Nanobody side chains at the surface of a bacterial S1 motif protein

A phenylalanine on a loop is the most distinctive residue of this site, an aromatic ring on a surface that also carries a histidine, several other hydrophobic side chains and charges of both signs. It belongs to the target, a bacterial S1 motif domain-containing protein. The binder is a nanobody (VHH).

Target sequence: MQKALAIIQDICREVELDRIYLGKVKKIVEFGAFVEVLPNTEGLLHISQIAESRIRSVQDVLTEGDEVLVKVIEVDGSGKMRLSRKMALRDQPALADKEKLKNPQAANPPRA

Starting nanobody: QVQLQESGGGLVQAGGSLRLSCAASGSTDSIKINGWYRQAPGKQRELVAVIDDIDTWDADSVKGRFTISRDNAKNTVYLQMDSLRPEDTAVYYCNALLNYSYYTQYWGQGTQVTVSS

Predicted structure:
């Protein structure tokens, strides 16, 4: 099932709901980060979805150009998506080593 | 594609309450995220609260005192502001993001909130 779906996605270069990508942070805003998961295909990584622990601001944790694991949790009518880093890391914790973050300790703050 | 109009600001005593409204018109079915921001004189604009279909987030400075909500039938977003303090004095702006794209953000003109001690 997943093998055939992955082949179709490679050909069409479309995002798929529930799939995990290694995306690139393109823009940071106060409520989140816009992350490119495929060429010219971006979504919003909402501030509440960046880490398990609450963060005070996106700029404390993420930097433009960071590579982050994100899971697609919603696709809108234009093909843009809502993303979650915390769900990606829950589903595939072994992939955390693929991330390239300027401040990895801030992105994974210790639980209180 | 959308226009936003804030209302409900004014002068209020410390400890009091206000409810801000943000009415949206235009392509409102595309709105995914609404937010409230504020800018005090001489300071940078800061995010106060944000809401989408799944959850809300609010800044530490207002947590427990301000509540963001929205009424999709009226295309209106609210900020209930309780236990107001003089440091909450600012121009409050509403914001809408369409289609989870950076390029589709829209802003209102702002409404003044002044909290006297």
């Amino acid at each position: 099932m997943q093998k055939a779906l992955a082949i179709i996605q490679d050909i069409c270069r479309e995002v798929e709901l529930d799939r995990i990508y290694l995306g690139k942070v393109k823009k940071i805003v106060e409520f989140g980060a816009f992350v490119e998961v495929l060429p010219n295909t971006e979504g919003l990584l909402h501030i509440s979805q960046i880490a398990e622990s609450r963060i005070r601001s996106v700029q404390d944790v993420l930097t433009e150009g960071d590579e982050v694991l994100v899971k697609v949790i919603e696709v809108d009518g234009s093909g843009k998506m809502r993303l979650s880093r915390k769900m990606a890391l829950r589903d595939q914790p072994a992939l955390a080593d693929k991330e390239k973050l300027k401040n990895p300790q801030a992105a994974n703050p210790p639980r209180a | 594609q959308v226009q936003l109009q804030e209302s409900g600001g004014g002068l209020v005593q410390a400890g009091g309450s206000l409810r801000l409204s943000c009415a949206a018109s235009g392509s409102t079915d595309s709105i995914k995220i609404n937010g409230w921001y504020r800018q005090a004189p001489g300071k940078q604009r800061e995010l106060v609260a944000v809401i989408d279909d799944i959850d809300t987030w609010d800044a530490d400075s207002v947590k427990g005192r301000f509540t963001i909500s929205r009424d999709n039938a009226k295309n209106t977003v609210y900020l209930q502001m309780d236990s107001l303090r003089p440091e909450d004095t600012a121009v409050y702006y509403c914001n809408a993001l369409l289609n989870y794209s950076y390029y589709t953000q829209y802003w209102g003109q702002g409404t003044q909130v002044t909290v006297s001690s």

Every structure and every change in binding described here is computed, and none is measured. Residues are numbered sequentially along each chain, without an antibody numbering scheme. Each candidate makes one swap in the parent, the best design up to that point, and is compared with it.

The first candidate swaps Trp57 to Phe in the binder's CDR2, where the tryptophan rests against target Ile47 and Arg54. Predicted binding is weaker. No reliable pose emerges, so it is only an inference that the smaller ring covers this patch less well than the indole.

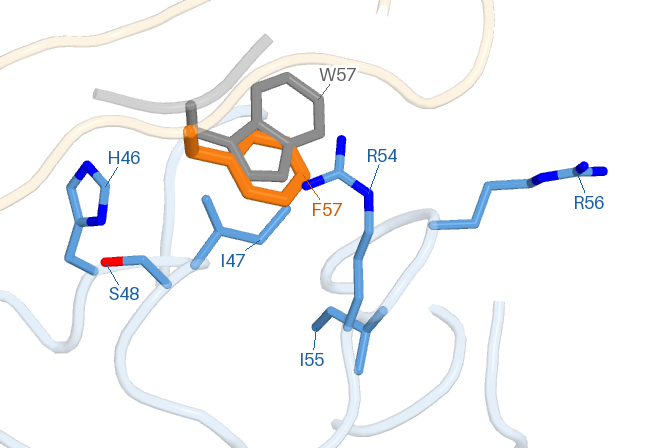
Trp57 to Phe, with the old side chain in gray, the new one in orange and target residues, including Ile47, Arg54 and Ile55, in blue. Throughout, dashed lines are the polar contacts of just the one model drawn; the text follows the consensus of the predictions, so the two can differ.

Also in CDR2, Asp52 to Gln replaces a residue that forms a salt bridge with target Arg82. The modelled interface deteriorates sharply, and the candidate cannot be placed with confidence. Glutamine is both neutral and longer, and its extra reach may be hard to accommodate here.

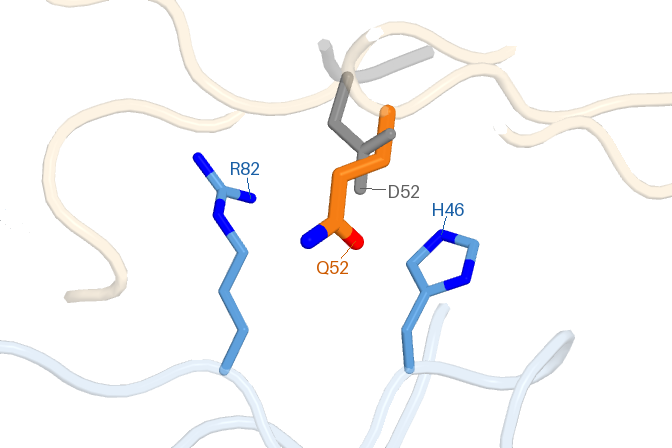
Asp52 to Gln beside target His46 and Arg82.

Tyr100 to Arg alters a CDR3 residue that lies among target Leu44, Glu74, Asp76, Lys80, Met81 and Arg82, hydrogen bonding to Glu74 and, through its backbone, to Asp76. Predicted binding is far weaker. The new contacts are uncertain, but a flexible cation is probably a poor substitute for a ring held between hydrophobic and basic side chains.

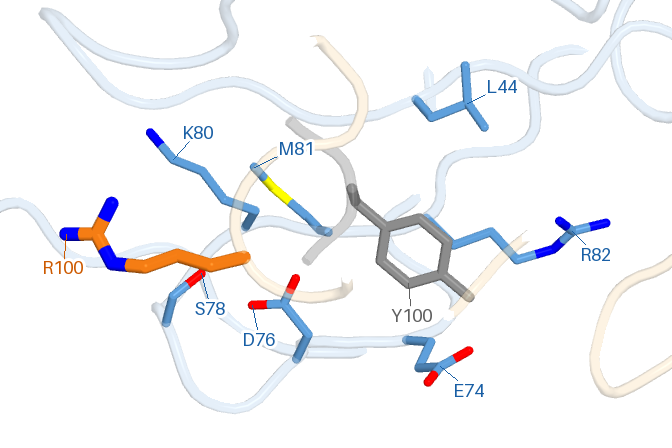
Tyr100 to Arg, laid onto the parent's pose, among target Leu44, Glu74, Asp76 and Arg82.

At the end of CDR2, Ala59 to Val enlarges a side chain that only grazes target Arg54. Predicted binding is about the same, and the parent stays. Valine also just brushes Arg54, while binder Asp55 gains packing against target Ser48. The position seems too peripheral for the added bulk to matter.

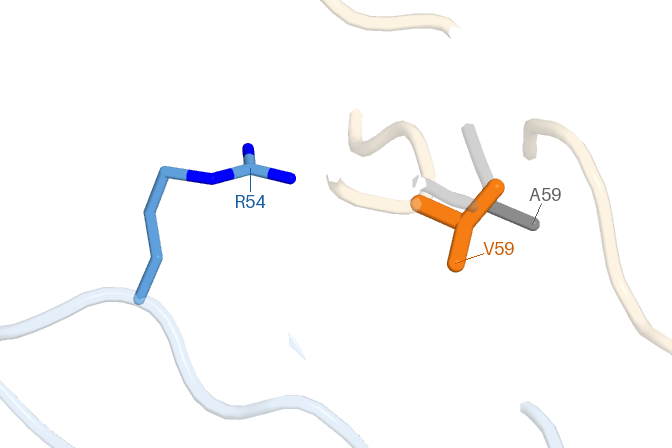
Ala59 to Val near target Arg54.

Gln105 to Ser shortens a CDR3 residue that leans on target Phe31, the loop phenylalanine. The modelled interface deteriorates. There is no dependable structure to inspect, though serine is plausibly too short to reach the ring.

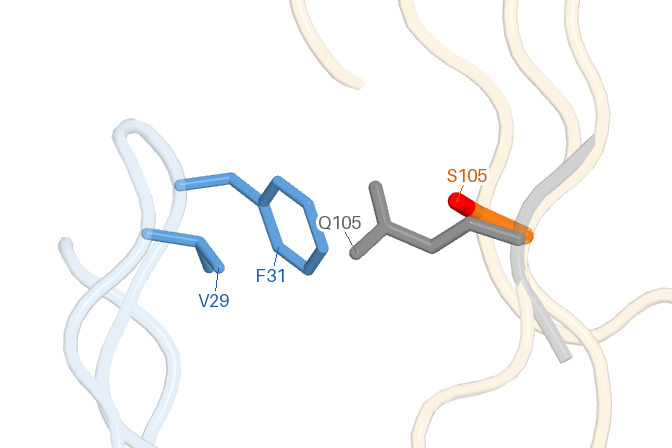
Gln105 to Ser, overlaid on the parent's pose, with target Val29 and Phe31.

Ala59 to Gly removes the binder methyl group that skims target Arg54. The swap makes no appreciable difference to predicted binding and is not kept. Glycine retains the same marginal contact, which again suggests that this side chain contributes little.

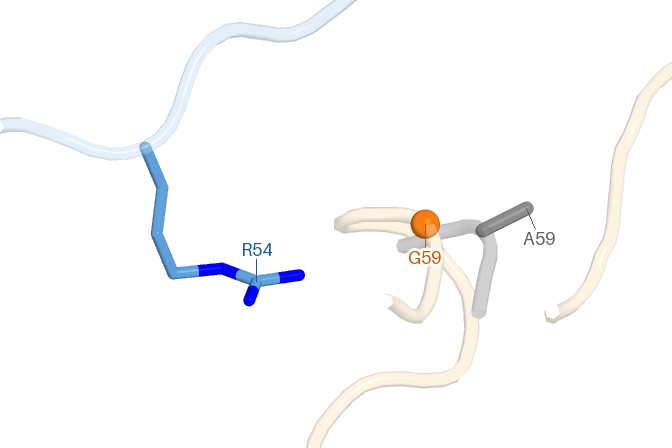
Ala59 to Gly near target Arg54.

Asp52 to Glu keeps the binder's negative charge opposite its salt-bridge partner, target Arg82, and adds a methylene. The result is far weaker predicted binding, with no trustworthy pose. Charge alone is evidently not enough, and since glutamine and glutamate fare alike, their shared length is the likely problem.

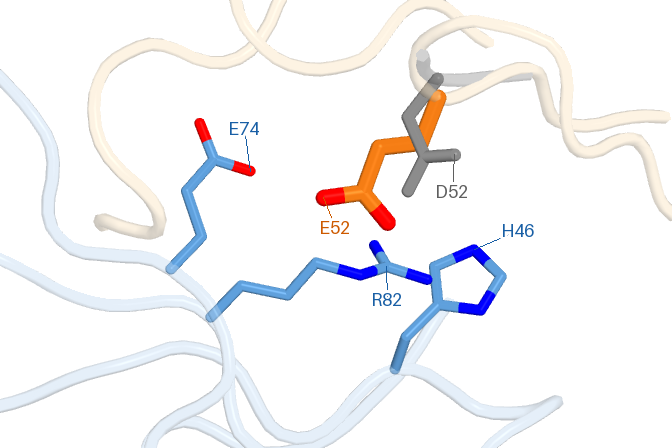
Asp52 to Glu, placed on the parent's pose, with target His46, Glu74 and Arg82.

In CDR1, Ile33 to Val trims a residue in faint contact with target Leu44 and His46. The modelled interface improves, and this candidate becomes the parent. Valine lightly touches target Phe31 and Leu44, and binder Ser101 gains a hydrogen bond to target Glu42. The smaller residue may let neighbouring loops settle differently, but its own contacts do not explain the gain.

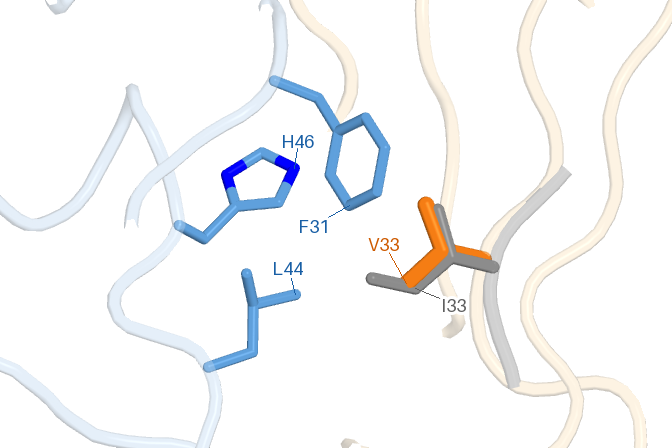
Ile33 to Val facing target Phe31, Leu44 and His46.

Tyr100 to Glu puts an acid in place of the binder ring that nestles between target Leu44 and the stretch from Glu74 to Arg82. Predicted binding is much weaker, and the binding geometry is left unresolved. A carboxylate would give up the aromatic packing and probably be repelled by target Glu74 and Asp76.

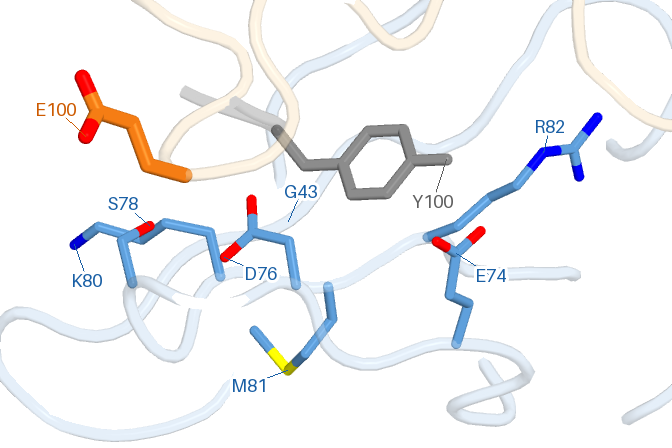
Tyr100 to Glu, laid onto the parent's pose, among target Glu74, Asp76, Lys80 and Arg82.

Leu97 to Ile moves the branch point of a CDR3 side chain that packs against target Phe31 and Phe34. The modelled interface deteriorates greatly, with no convincing placement of the binder. The two residues are similarly hydrophobic, so shape is the likely cause: branching next to the backbone may spoil the fit against the rings.

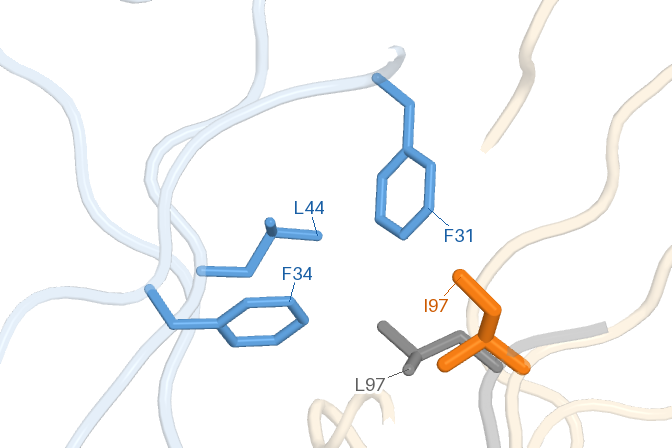
Leu97 to Ile with target Phe31, Phe34 and Leu44.

Val50 to Thr exchanges a methyl for a hydroxyl on a CDR2 residue that sits against target Phe31. Predicted binding is far stronger, and the swap joins Val33 in the parent. Threonine keeps the Phe31 contact and adds both packing and a hydrogen bond to target His46. Elsewhere, binder Asp55 gains a salt bridge to target Lys86 and binder Lys63 packs against target Arg54, while binder Ser101 and Tyr102 lose hydrogen bonds to target Glu42. The gain probably comes from giving the histidine a polar partner while preserving valine's shape.

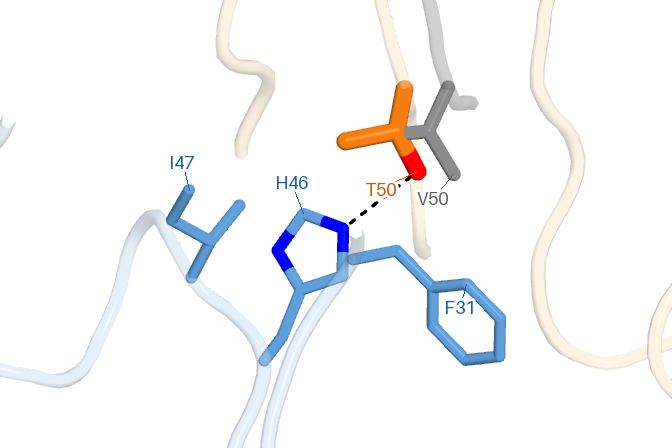
Val50 to Thr with target Phe31, His46 and Ile47.

Val33 to Thr makes the same chemical change in CDR1, at the fringe of target Phe31, Leu44 and His46. The modelled interface is essentially unchanged, so valine stays. Threonine's contacts are just as faint, and binder Asp52 loses its packing against target Arg82. This hydroxyl apparently has no partner within reach.

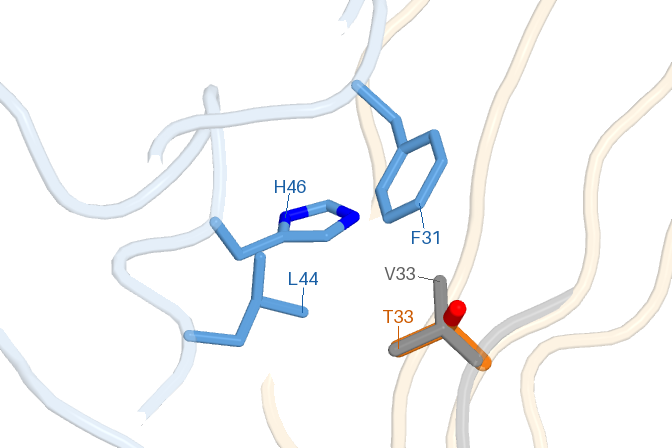
Val33 to Thr facing target Phe31, Leu44 and His46.

Asp52 to Thr removes the binder carboxylate from a residue that packs against target Arg82 and forms a salt bridge with it. Predicted binding is stronger, and Thr52 is carried forward with Val33 and Thr50. Threonine lies against target His46, and binder Asp53 takes over the salt bridge to Arg82. Binder Asp55 trades its bridge to target Lys86 for hydrogen bonds to target Ser48 and Gln49. Taken with the glutamine and glutamate results, this suggests that position 52 needs a compact side chain more than a charge.

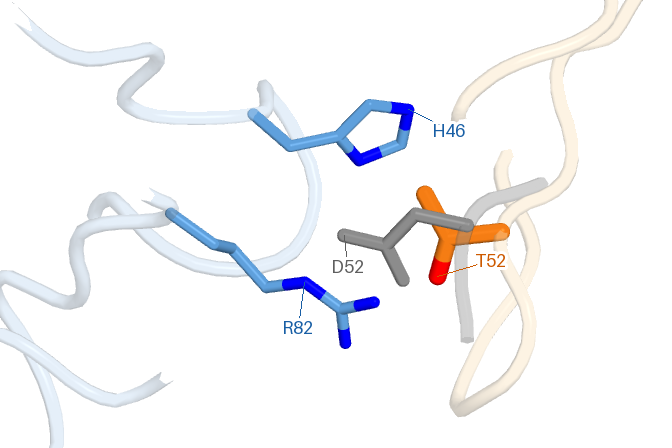
Asp52 to Thr beside target His46 and Arg82.

Tyr100 to Val places a small hydrophobic residue in the target pocket around Leu44 and Met81, where the binder's tyrosine now hydrogen bonds to Arg82 as well as Glu74 and Asp76. The modelled interface deteriorates. Valine makes no lasting contact with the target, and other contacts shift: binder Leu97 leaves target Phe34, for example, while binder Tyr103 meets target Lys27. Valine seems too small to fill the pocket.

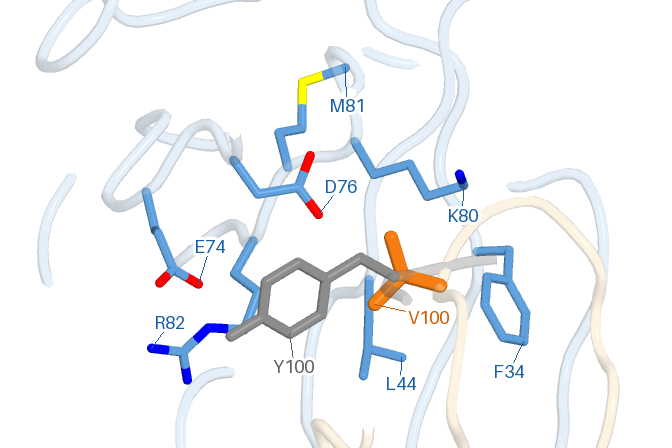
Tyr100 to Val among target Leu44, Glu74, Asp76, Met81 and Arg82.

Trp57 to Leu replaces the binder indole that, in this parent, packs against target Ile47 and hydrogen bonds to the backbone of target Ile55. Weaker predicted binding follows. Leucine still reaches Ile47 but cannot make the hydrogen bond, and binder Leu47 and Lys63 lose their packing against target Phe31 and Arg54, respectively. Both leucine and phenylalanine lack the indole's breadth and its NH donor, which may be why neither replaces it.

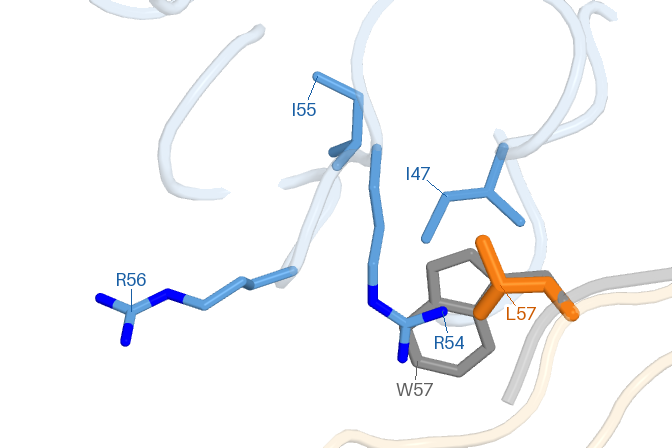
Trp57 to Leu with target Ile47, Arg54, Ile55 and Arg56.

Asp53 to Asn neutralizes a CDR2 residue that pairs with target Arg82 but also sits near the like charge of target Glu74. Predicted binding holds about level, and the parent keeps aspartate. Asparagine scarcely touches either residue, while binder Thr52 and Asp55 pick up contacts with Arg82 and binder Tyr100 loses its hydrogen bond to it. Losing an attraction and a repulsion together, with neighbours compensating, may leave little net change.

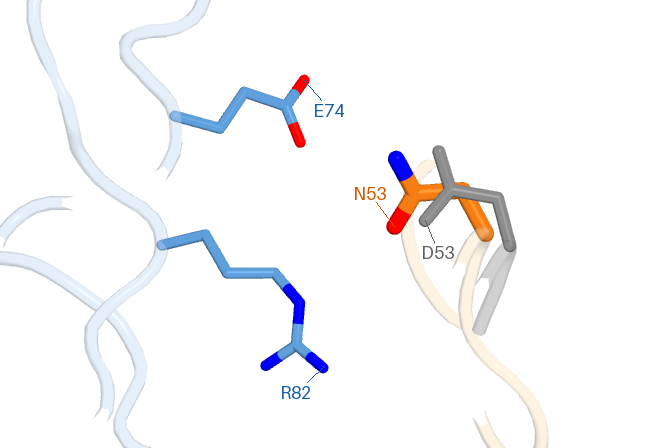
Asp53 to Asn near target Glu74 and Arg82.

In CDR1, Lys32 to Ile substitutes a hydrophobic side chain for one that forms a salt bridge with target Glu74. Here the modelled interface deteriorates. Isoleucine packs against target Arg82 instead. Among other rearrangements, binder Ile54 shifts from target Arg82 to Ile73, and hydrogen bonds to target Glu30 and Ser48 are lost. The new packing apparently does not repay the loss of the charge pair.

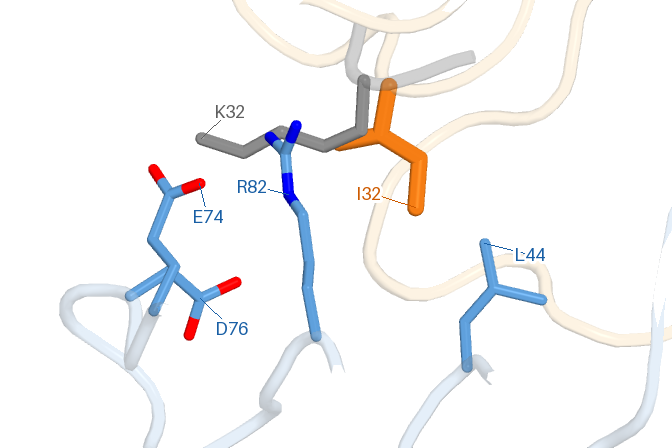
Lys32 to Ile with target Leu44, Glu74, Asp76 and Arg82.

Tyr102 to Phe takes the hydroxyl off a CDR3 ring that lies across target Lys27, Val29 and Phe34. Predicted binding is much as before, and tyrosine is retained. Phenylalanine touches the same residues, suggesting that the ring does the work.

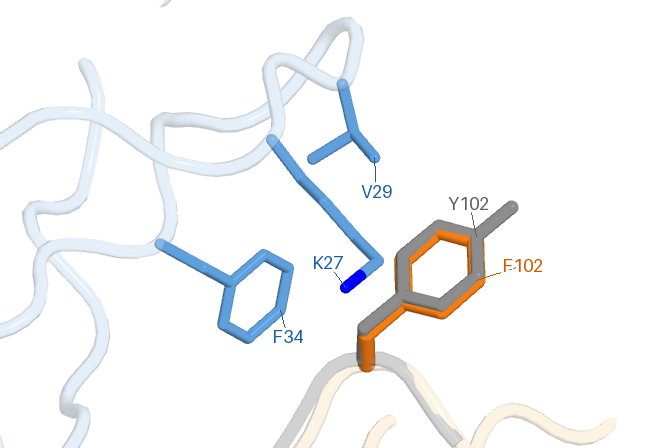
Tyr102 to Phe against target Lys27, Val29 and Phe34.

The best design overall combines Ile33 to Val, Val50 to Thr and Asp52 to Thr. Its predicted binding is far stronger than that of the starting nanobody, and its interface is modelled with confidence.

Final nanobody: QVQLQESGGGLVQAGGSLRLSCAASGSTDSIKVNGWYRQAPGKQRELVATITDIDTWDADSVKGRFTISRDNAKNTVYLQMDSLRPEDTAVYYCNALLNYSYYTQYWGQGTQVTVSS

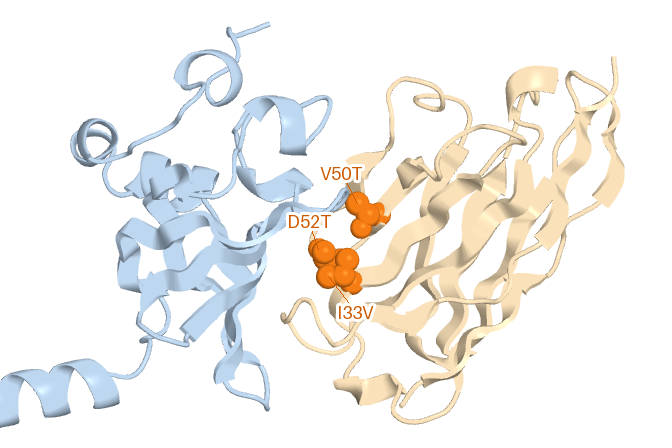
The whole final complex, with the target in pale blue, the binder in pale orange and the side chains that differ from the start as orange spheres.

Against this target, the predictions favor a binder with large aromatic anchors: Tyr100 in the pocket between target Leu44, Glu74 and Arg82, and Trp57 against target Ile47 and the Ile55 backbone. Around target Phe31 and Phe34 they favor leucine at binder position 97, glutamine over serine at 105, and an aromatic ring at 102, with or without a hydroxyl. Target His46 is best met by compact threonines at 50 and 52, the former supplying a hydrogen bond. Binder Lys32 suits target Glu74, while target Arg82 can take its acidic partner from more than one CDR2 position. Valine or threonine serves at binder position 33, and position 59 accepts glycine, alanine or valine. The swaps to avoid, by these predictions, are longer side chains at 52, charged or small residues at 100, smaller hydrophobic residues at 57, and isoleucine at 97 or 32.